The starting design is a 120-residue nanobody (VHH) against a Vibrio site-specific recombinase of the phage integrase family, possibly a single domain of it.

Target sequence: MGLVGKSQKRTRRPTSEELKLLKLGLEQRESFRPNGTIRIPFTDILEFSILTCMRIGEVCKLRWEDLNQEHRTILVRDRKDPRKKEGNHMIVPLLGESFEIALKQPDKGDLIFPYNSRSVSAGFQRVRNELGIEDLRYHDLRREGASRLFEKGYSIEEVAQVTGHRNLNILWQVYTQLFPHKLHKKLV

Starting design: QVQLVETGGGLVQAGGSLRLSCAASGNTFDIIRMGWFRQAPGKQRELVAAIRKNGLEKYADSVKGRFTISRDNTKGSVYLQMNSLKPEDTAVYYCAARVRLGPGSYEDYWGRGTQVTVSS

Here is the predicted structure of the unmutated complex.
């Protein structure tokens, strides 16, 4: 079979209309909470994930103590590194409105988004399926975020500081898919 | 256990200023957040301002720009500077501290409150 050597890379990005519909559907889901259930702010988490390019597992582990108000940054602990299981901490800028989204969350305990990441992903999947949106994964929002930064003129190195990628070839692949006419540029 | 003592309340004319102080004593090591709440007669207690150990500040919309919270980490004291006071700021002001008891487990401690009255 043609997949034996390499898996196909994903290029999927949500369209502007898909994001609009997802936001509306998630807002309805937030509004329909029975008493006693945990209210998950799906729309805030969706927007935050895109703006920061963070994995949902990272978003749900962010700590209030790691938020820097002056610099509008956050320490992201134990970011994925195939060579390390833990201790890969990175300071990430909270670009755009992501700082304000974090700041407005209820300040109850240690975590900014004190939710189970699987519950967040499951809620996203349910709304996505109800809307008939095909082949869109939560992790694709990280590519959407990175793509937006490239479209705004951020360099590969600058985007890597946001996303935490140590292998710039991954980001180069995203960049070349957006701007194929610029395939002559060297990665430096 | 944590004990909280408020000072600085009183009577002031509209447009005036007051500064509230809250001193914490006892087992203060595990305090993660301190702040001020207020309760007017017939109303529910509401958050006014809060501050975390790392300096992160939060304010109720009704007081933004007029009130400033600050802390002295060496003394474990928290202050609320209240400027441009309005009659609707009249309430009993309570100092509160949230204490970590363990992973995901917290307990709130409250002071006795101090009356702030803003006239005419």

Numbering runs sequentially along each chain, not by an antibody scheme. All structures and binding outcomes here are computed, not measured.

The binder sits on two helical segments and their adjoining loops. In CDR2, Asn54 hydrogen-bonds to the backbone of target Trp64, Glu65 and Leu67, beside the nonpolar contacts of Leu56. Binder Lys58 reaches the backbone of target Leu103 and Gln105. Arg52 and CDR1's Arg33 form salt bridges with target Asp107, while CDR3's Arg98, Arg100 and Tyr106 meet the same target loop from Lys108 to Asp110.

## Design 1: E57T/K58M

For the E57T/K58M variant, predicted affinity falls sharply relative to the starting design, which remains the running best. Binder Glu57 bonds to target Gln69 through its backbone, which threonine could also do, but methionine lacks the amine that Lys58 offers the target backbone. That makes K58M the likelier cause, although the variant cannot be placed reliably.

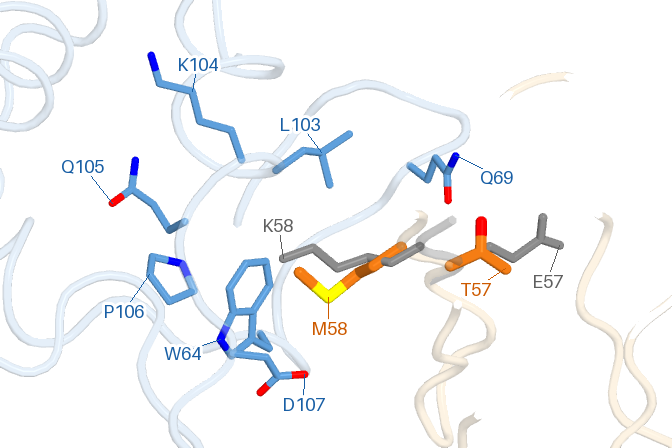
E57T and K58M near target Gln69, Leu103 and Gln105, with old side chains gray, new ones orange and target residues blue. Dashes in these pictures mark polar contacts in a single prediction; some don't hold up in repeat predictions, and the text doesn't count them.

## Design 2: Y106L

The Y106L variant is set against the running best, and its predicted binding is about the same. Tyrosine's packing on target Gly109 and Asp110 and its hydrogen bonds to Asp110 give way to a leucine that only grazes Gly109. A new bond from binder Arg98 to the target Asp107 backbone may compensate. Tyr106 stays.

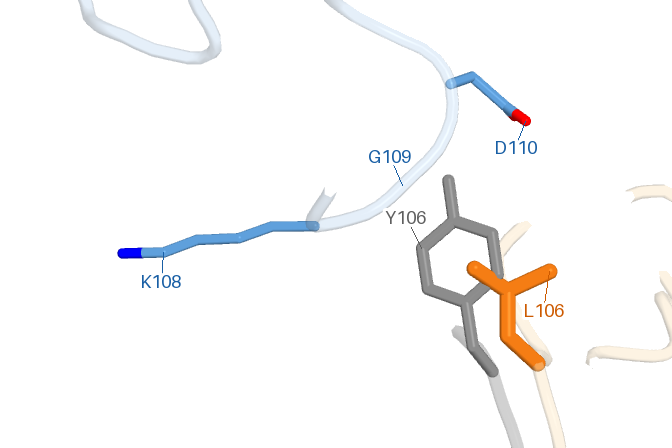
Y106L beside target Lys108, Gly109 and Asp110.

## Design 3: I32L/S105V

After I32L/S105V, the binder is predicted to bind tighter. Ile32 only skims target Gly109 and Asp110, whereas Leu32 rests against Gly109, and binder Arg52 gains a salt bridge to target Glu65. Binder position 105 makes no lasting contact either way. Leucine's shape may suit the loop better, but neither change is tested alone. Both are carried forward.

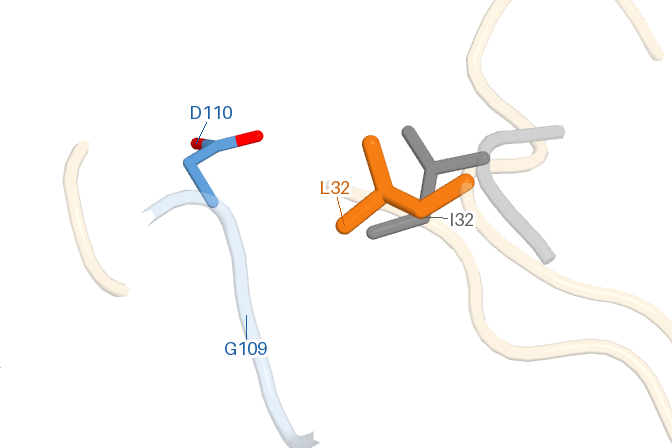
I32L beside target Gly109 and Asp110.

## Design 4: K58Y/Y106P

Were the binder to take on K58Y/Y106P, the expected result would be a large loss of binding. No dependable pose emerges. Tyrosine probably cannot reproduce Lys58's bonds to target Leu103 and Gln105, while proline removes Tyr106's hydroxyl and may reshape CDR3. Neither change is kept.

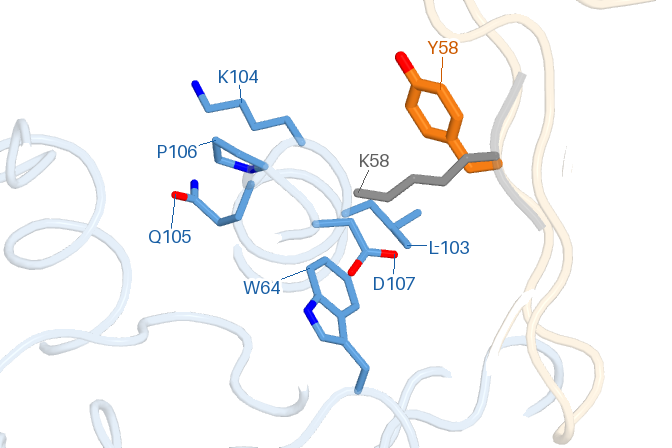
K58Y among target Trp64, Leu103, Gln105 and Asp107.

## Design 5: K58G/Y106H

For the K58G/Y106H variant, computed affinity drops far below the running best, and the pair is set aside. Its placement is uncertain, but glycine removes the entire side chain that lies against target Trp64, Leu103 and Asp107. Since binder position 106 tolerates leucine, losing Lys58 is the more plausible cause, though histidine may contribute.

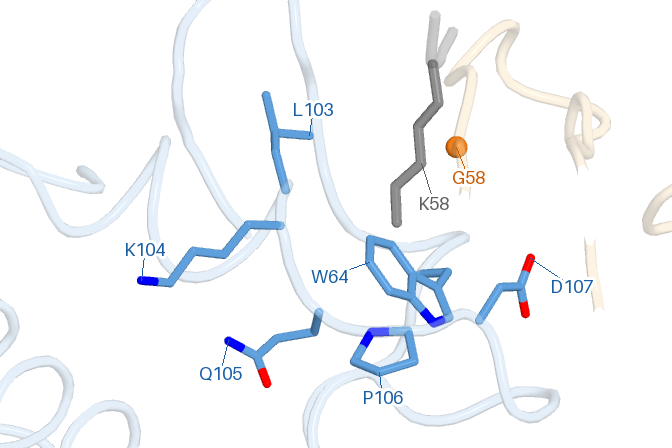
K58G with target Trp64 and the stretch from Leu103 to Asp107.

## Design 6: R52Y

Set against the running best, the R52Y variant has inferior predicted binding. Tyrosine still lies against target Trp64 and hydrogen-bonds to Asp107, but gives up arginine's salt bridges to Glu65 and Asp107 and its bond to the Gly109 backbone. Binder Arg33 and Arg98 also lose bonds to the backbone of that loop, suggesting a wider disturbance. Arg52 stays.

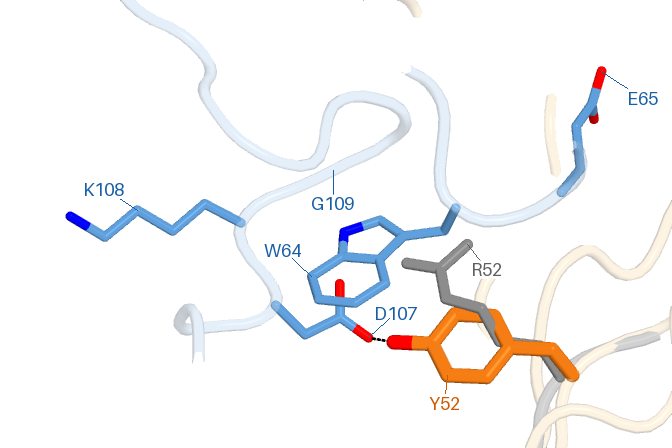
R52Y among target Trp64, Glu65, Asp107 and Gly109.

## Design 7: K53T/Y106S

After K53T/Y106S, the binder is expected to bind much more loosely, and neither change is kept. Binder Lys53 only brushes target Glu65, and Tyr106 is replaceable in design 2, so the old contacts do not readily explain this, and the new ones cannot be assigned. Serine may be too small, or Lys53's charge may matter near this acidic surface.

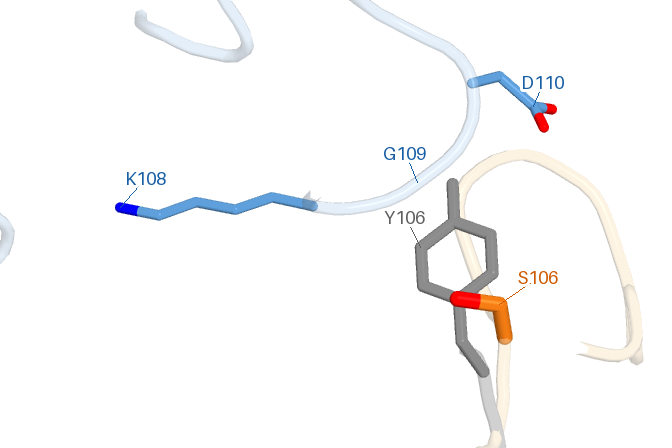
Y106S next to target Lys108, Gly109 and Asp110.

## Design 8: E57T/D108E

Were the binder to take on E57T/D108E, the modelled result would be improved binding. Thr57 keeps the backbone hydrogen bond to target Gln69 and adds one through its side chain. Binder position 108 has no steady contact before or after. The new bond may outweigh the loss of Arg33's bond to the target Asp107 backbone and Lys58's contact with target Trp64, though the changes are not separated. Both join the running best, which further implicates K58M in design 1.

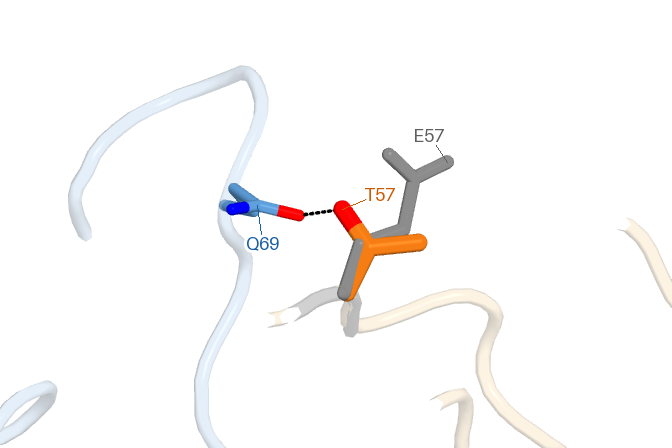
E57T beside target Gln69.

## Design 9: L56I

For the L56I variant, predicted affinity stays roughly level with the running best. Isoleucine holds on to target Leu67 and Gln69 but loses leucine's contact with Trp64 and Leu103, so partial coverage of this patch appears to suffice. Leu56 stays.

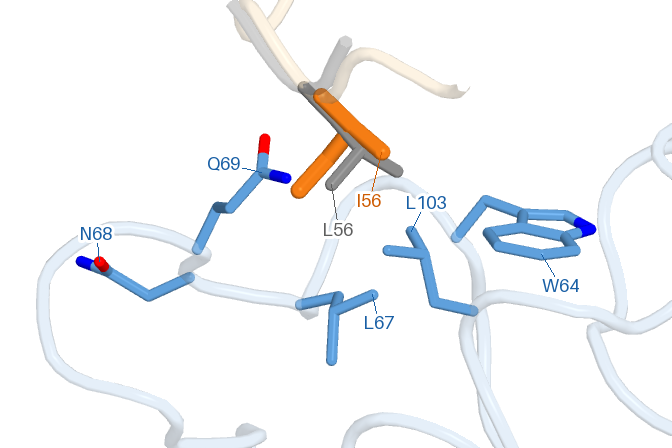
L56I among target Trp64, Leu67, Gln69 and Leu103.

## Design 10: R52K

The R52K variant is set against the running best, and its computed binding is far inferior. Lysine preserves the contact with target Trp64 and the salt bridge to Asp107, but not the bond to the Gly109 backbone. Binder Tyr106 also loses its bond to the target Asp110 backbone. Charge alone seems insufficient, perhaps because arginine's broad guanidinium group can engage Asp107 and Gly109 together. Arg52 is retained.

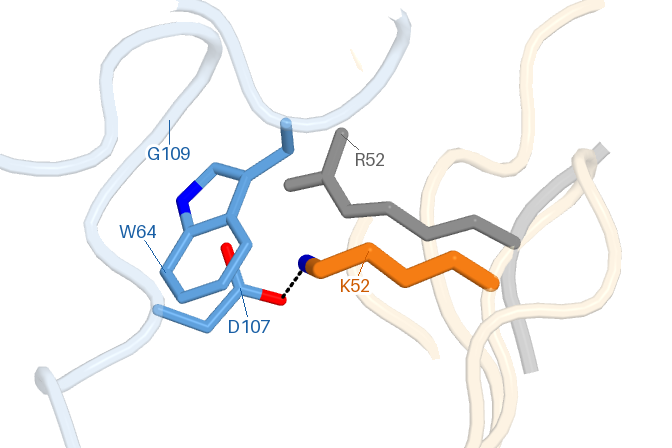
R52K with target Trp64, Asp107 and Gly109.

## Design 11: R52L/N54D

After R52L/N54D, the binder is predicted to bind far more weakly, with no well-defined pose. Leucine cannot make Arg52's polar contacts. Aspartate lacks the amide hydrogens that Asn54 can donate to the target backbone, and would put negative charge near target Glu65 and Asp66. Either could be responsible, and both are dropped.

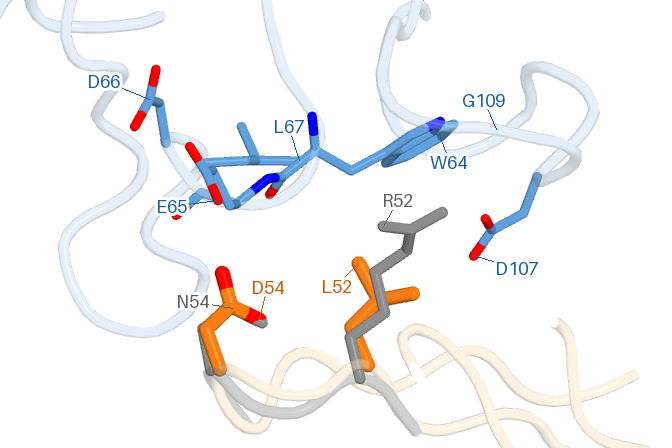
R52L and N54D laid onto the earlier design's pose, near target Trp64, Glu65, Leu67 and Asp107.

## Design 12: R52K/L56M

Were the binder to take on R52K/L56M, a large loss of binding would be expected. The variant cannot be positioned with confidence, so methionine's fit against target Leu67 and Gln69 is unknown. R52K alone is enough for such a drop in design 10. The running best is unchanged.

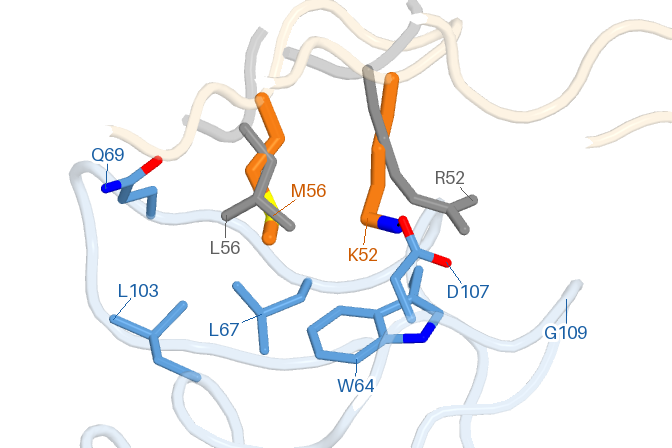
R52K and L56M with target Trp64, Leu67, Gln69, Asp107 and Gly109.

## Design 13: R52K/Y106F

For the R52K/Y106F variant, modelled affinity falls steeply relative to the running best. Lys52 again misses target Gly109. Phenylalanine keeps the ring against target Gly109 and Asp110 but loses tyrosine's hydrogen bonds, and binder Lys58 lets go of target Leu103. With R52K present, any separate cost of Y106F is hidden. Neither is kept.

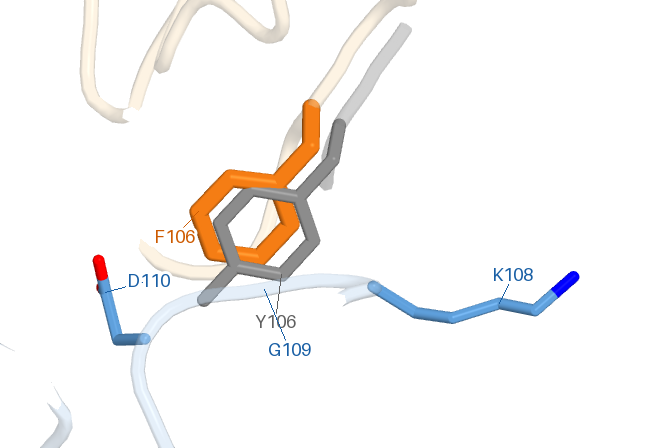
Y106F alongside target Lys108, Gly109 and Asp110.

## Design 14: K58L

Set against the running best, the K58L variant shows much poorer predicted binding. Leucine hardly reaches target Leu103, and the bonds to the Leu103 and Gln105 backbone vanish, as does binder Tyr106's bond to the target Asp110 backbone. This single change supports the idea that the site needs lysine's long reach and terminal amine, a good partner for backbone carbonyls. Lys58 stays.

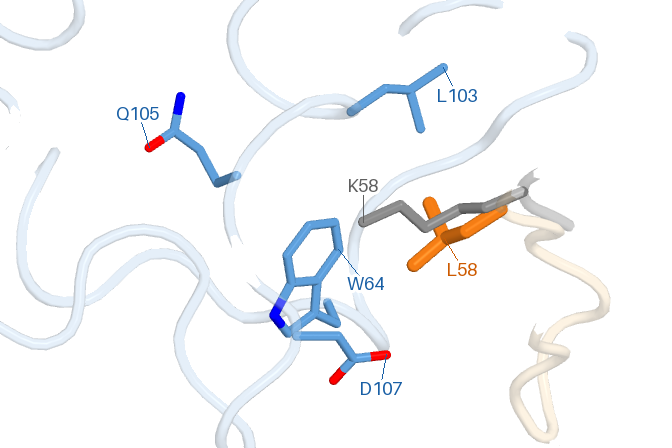
K58L near target Trp64, Leu103, Gln105 and Asp107.

## Design 15: R98L

After R98L, the binder is expected to bind more tightly. Leucine gives up arginine's hydrogen bond to the target Lys108 backbone but still leans on that residue, and binder Arg33 regains its bond to the target Asp107 backbone. Removing a positive charge beside a lysine may ease repulsion while preserving nonpolar contact. The change is carried forward.

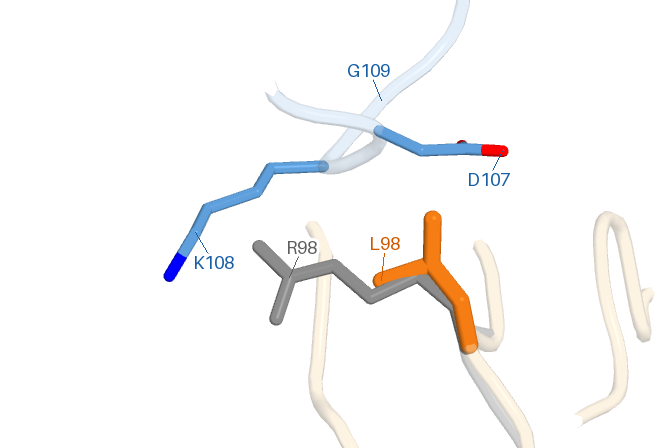
R98L beside target Asp107, Lys108 and Gly109.

## Design 16: L32Y/N54S

Were the binder to take on L32Y/N54S, the predicted result would be a severe loss of binding. No reliable pose is found. Serine may be too short to replace Asn54 along the backbone of target Trp64, Glu65 and Leu67, and tyrosine may crowd target Gly109 where Leu32 fits. The effects cannot be separated, and neither change is kept.

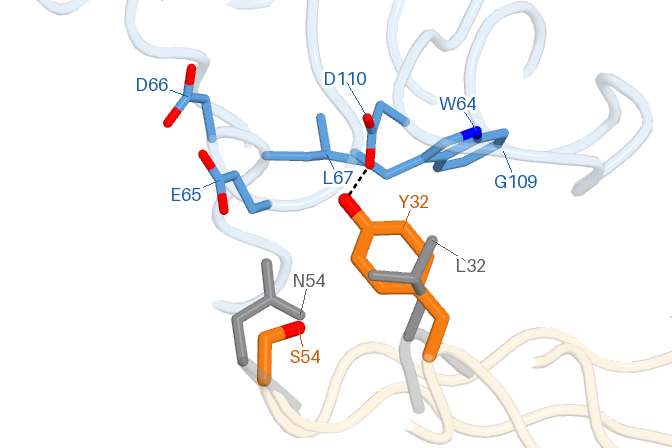
L32Y and N54S with target Trp64, Glu65, Leu67, Gly109 and Asp110.

## The overall best and what the target favors

Design 15 is the overall best, carrying I32L/E57T/R98L/S105V/D108E. Its predicted binding is far better than the starting design's, and its interface is modelled with confidence.

Final design: QVQLVETGGGLVQAGGSLRLSCAASGNTFDILRMGWFRQAPGKQRELVAAIRKNGLTKYADSVKGRFTISRDNTKGSVYLQMNSLKPEDTAVYYCAALVRLGPGVYEEYWGRGTQVTVSS

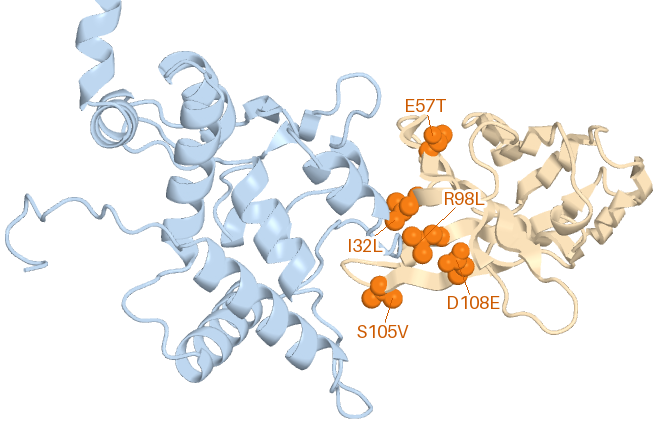
The whole final complex, with the target pale blue, the binder pale orange and side chains that differ from the start as orange spheres.

The predictions favor a binder that pairs with the target's acidic loop and donates hydrogen bonds to exposed backbone. The clearest preferences are arginine at binder position 52, spanning target Asp107 and Gly109, and lysine at 58, reaching target Leu103 and Gln105. Binder Asn54 also looks worth keeping, though it is changed only in pairs. Arg33 and Arg100 supply salt bridges to target Asp107 and Asp110 but are never varied.

Around this core, the predictions favor leucine over arginine at binder position 98 and, on evidence from paired changes, leucine at 32 and threonine at 57. Position 56 accepts leucine or isoleucine, and 106 accepts tyrosine or leucine. They argue against uncharged residues at 58 and against replacing Arg52, even with a lysine that keeps its charge.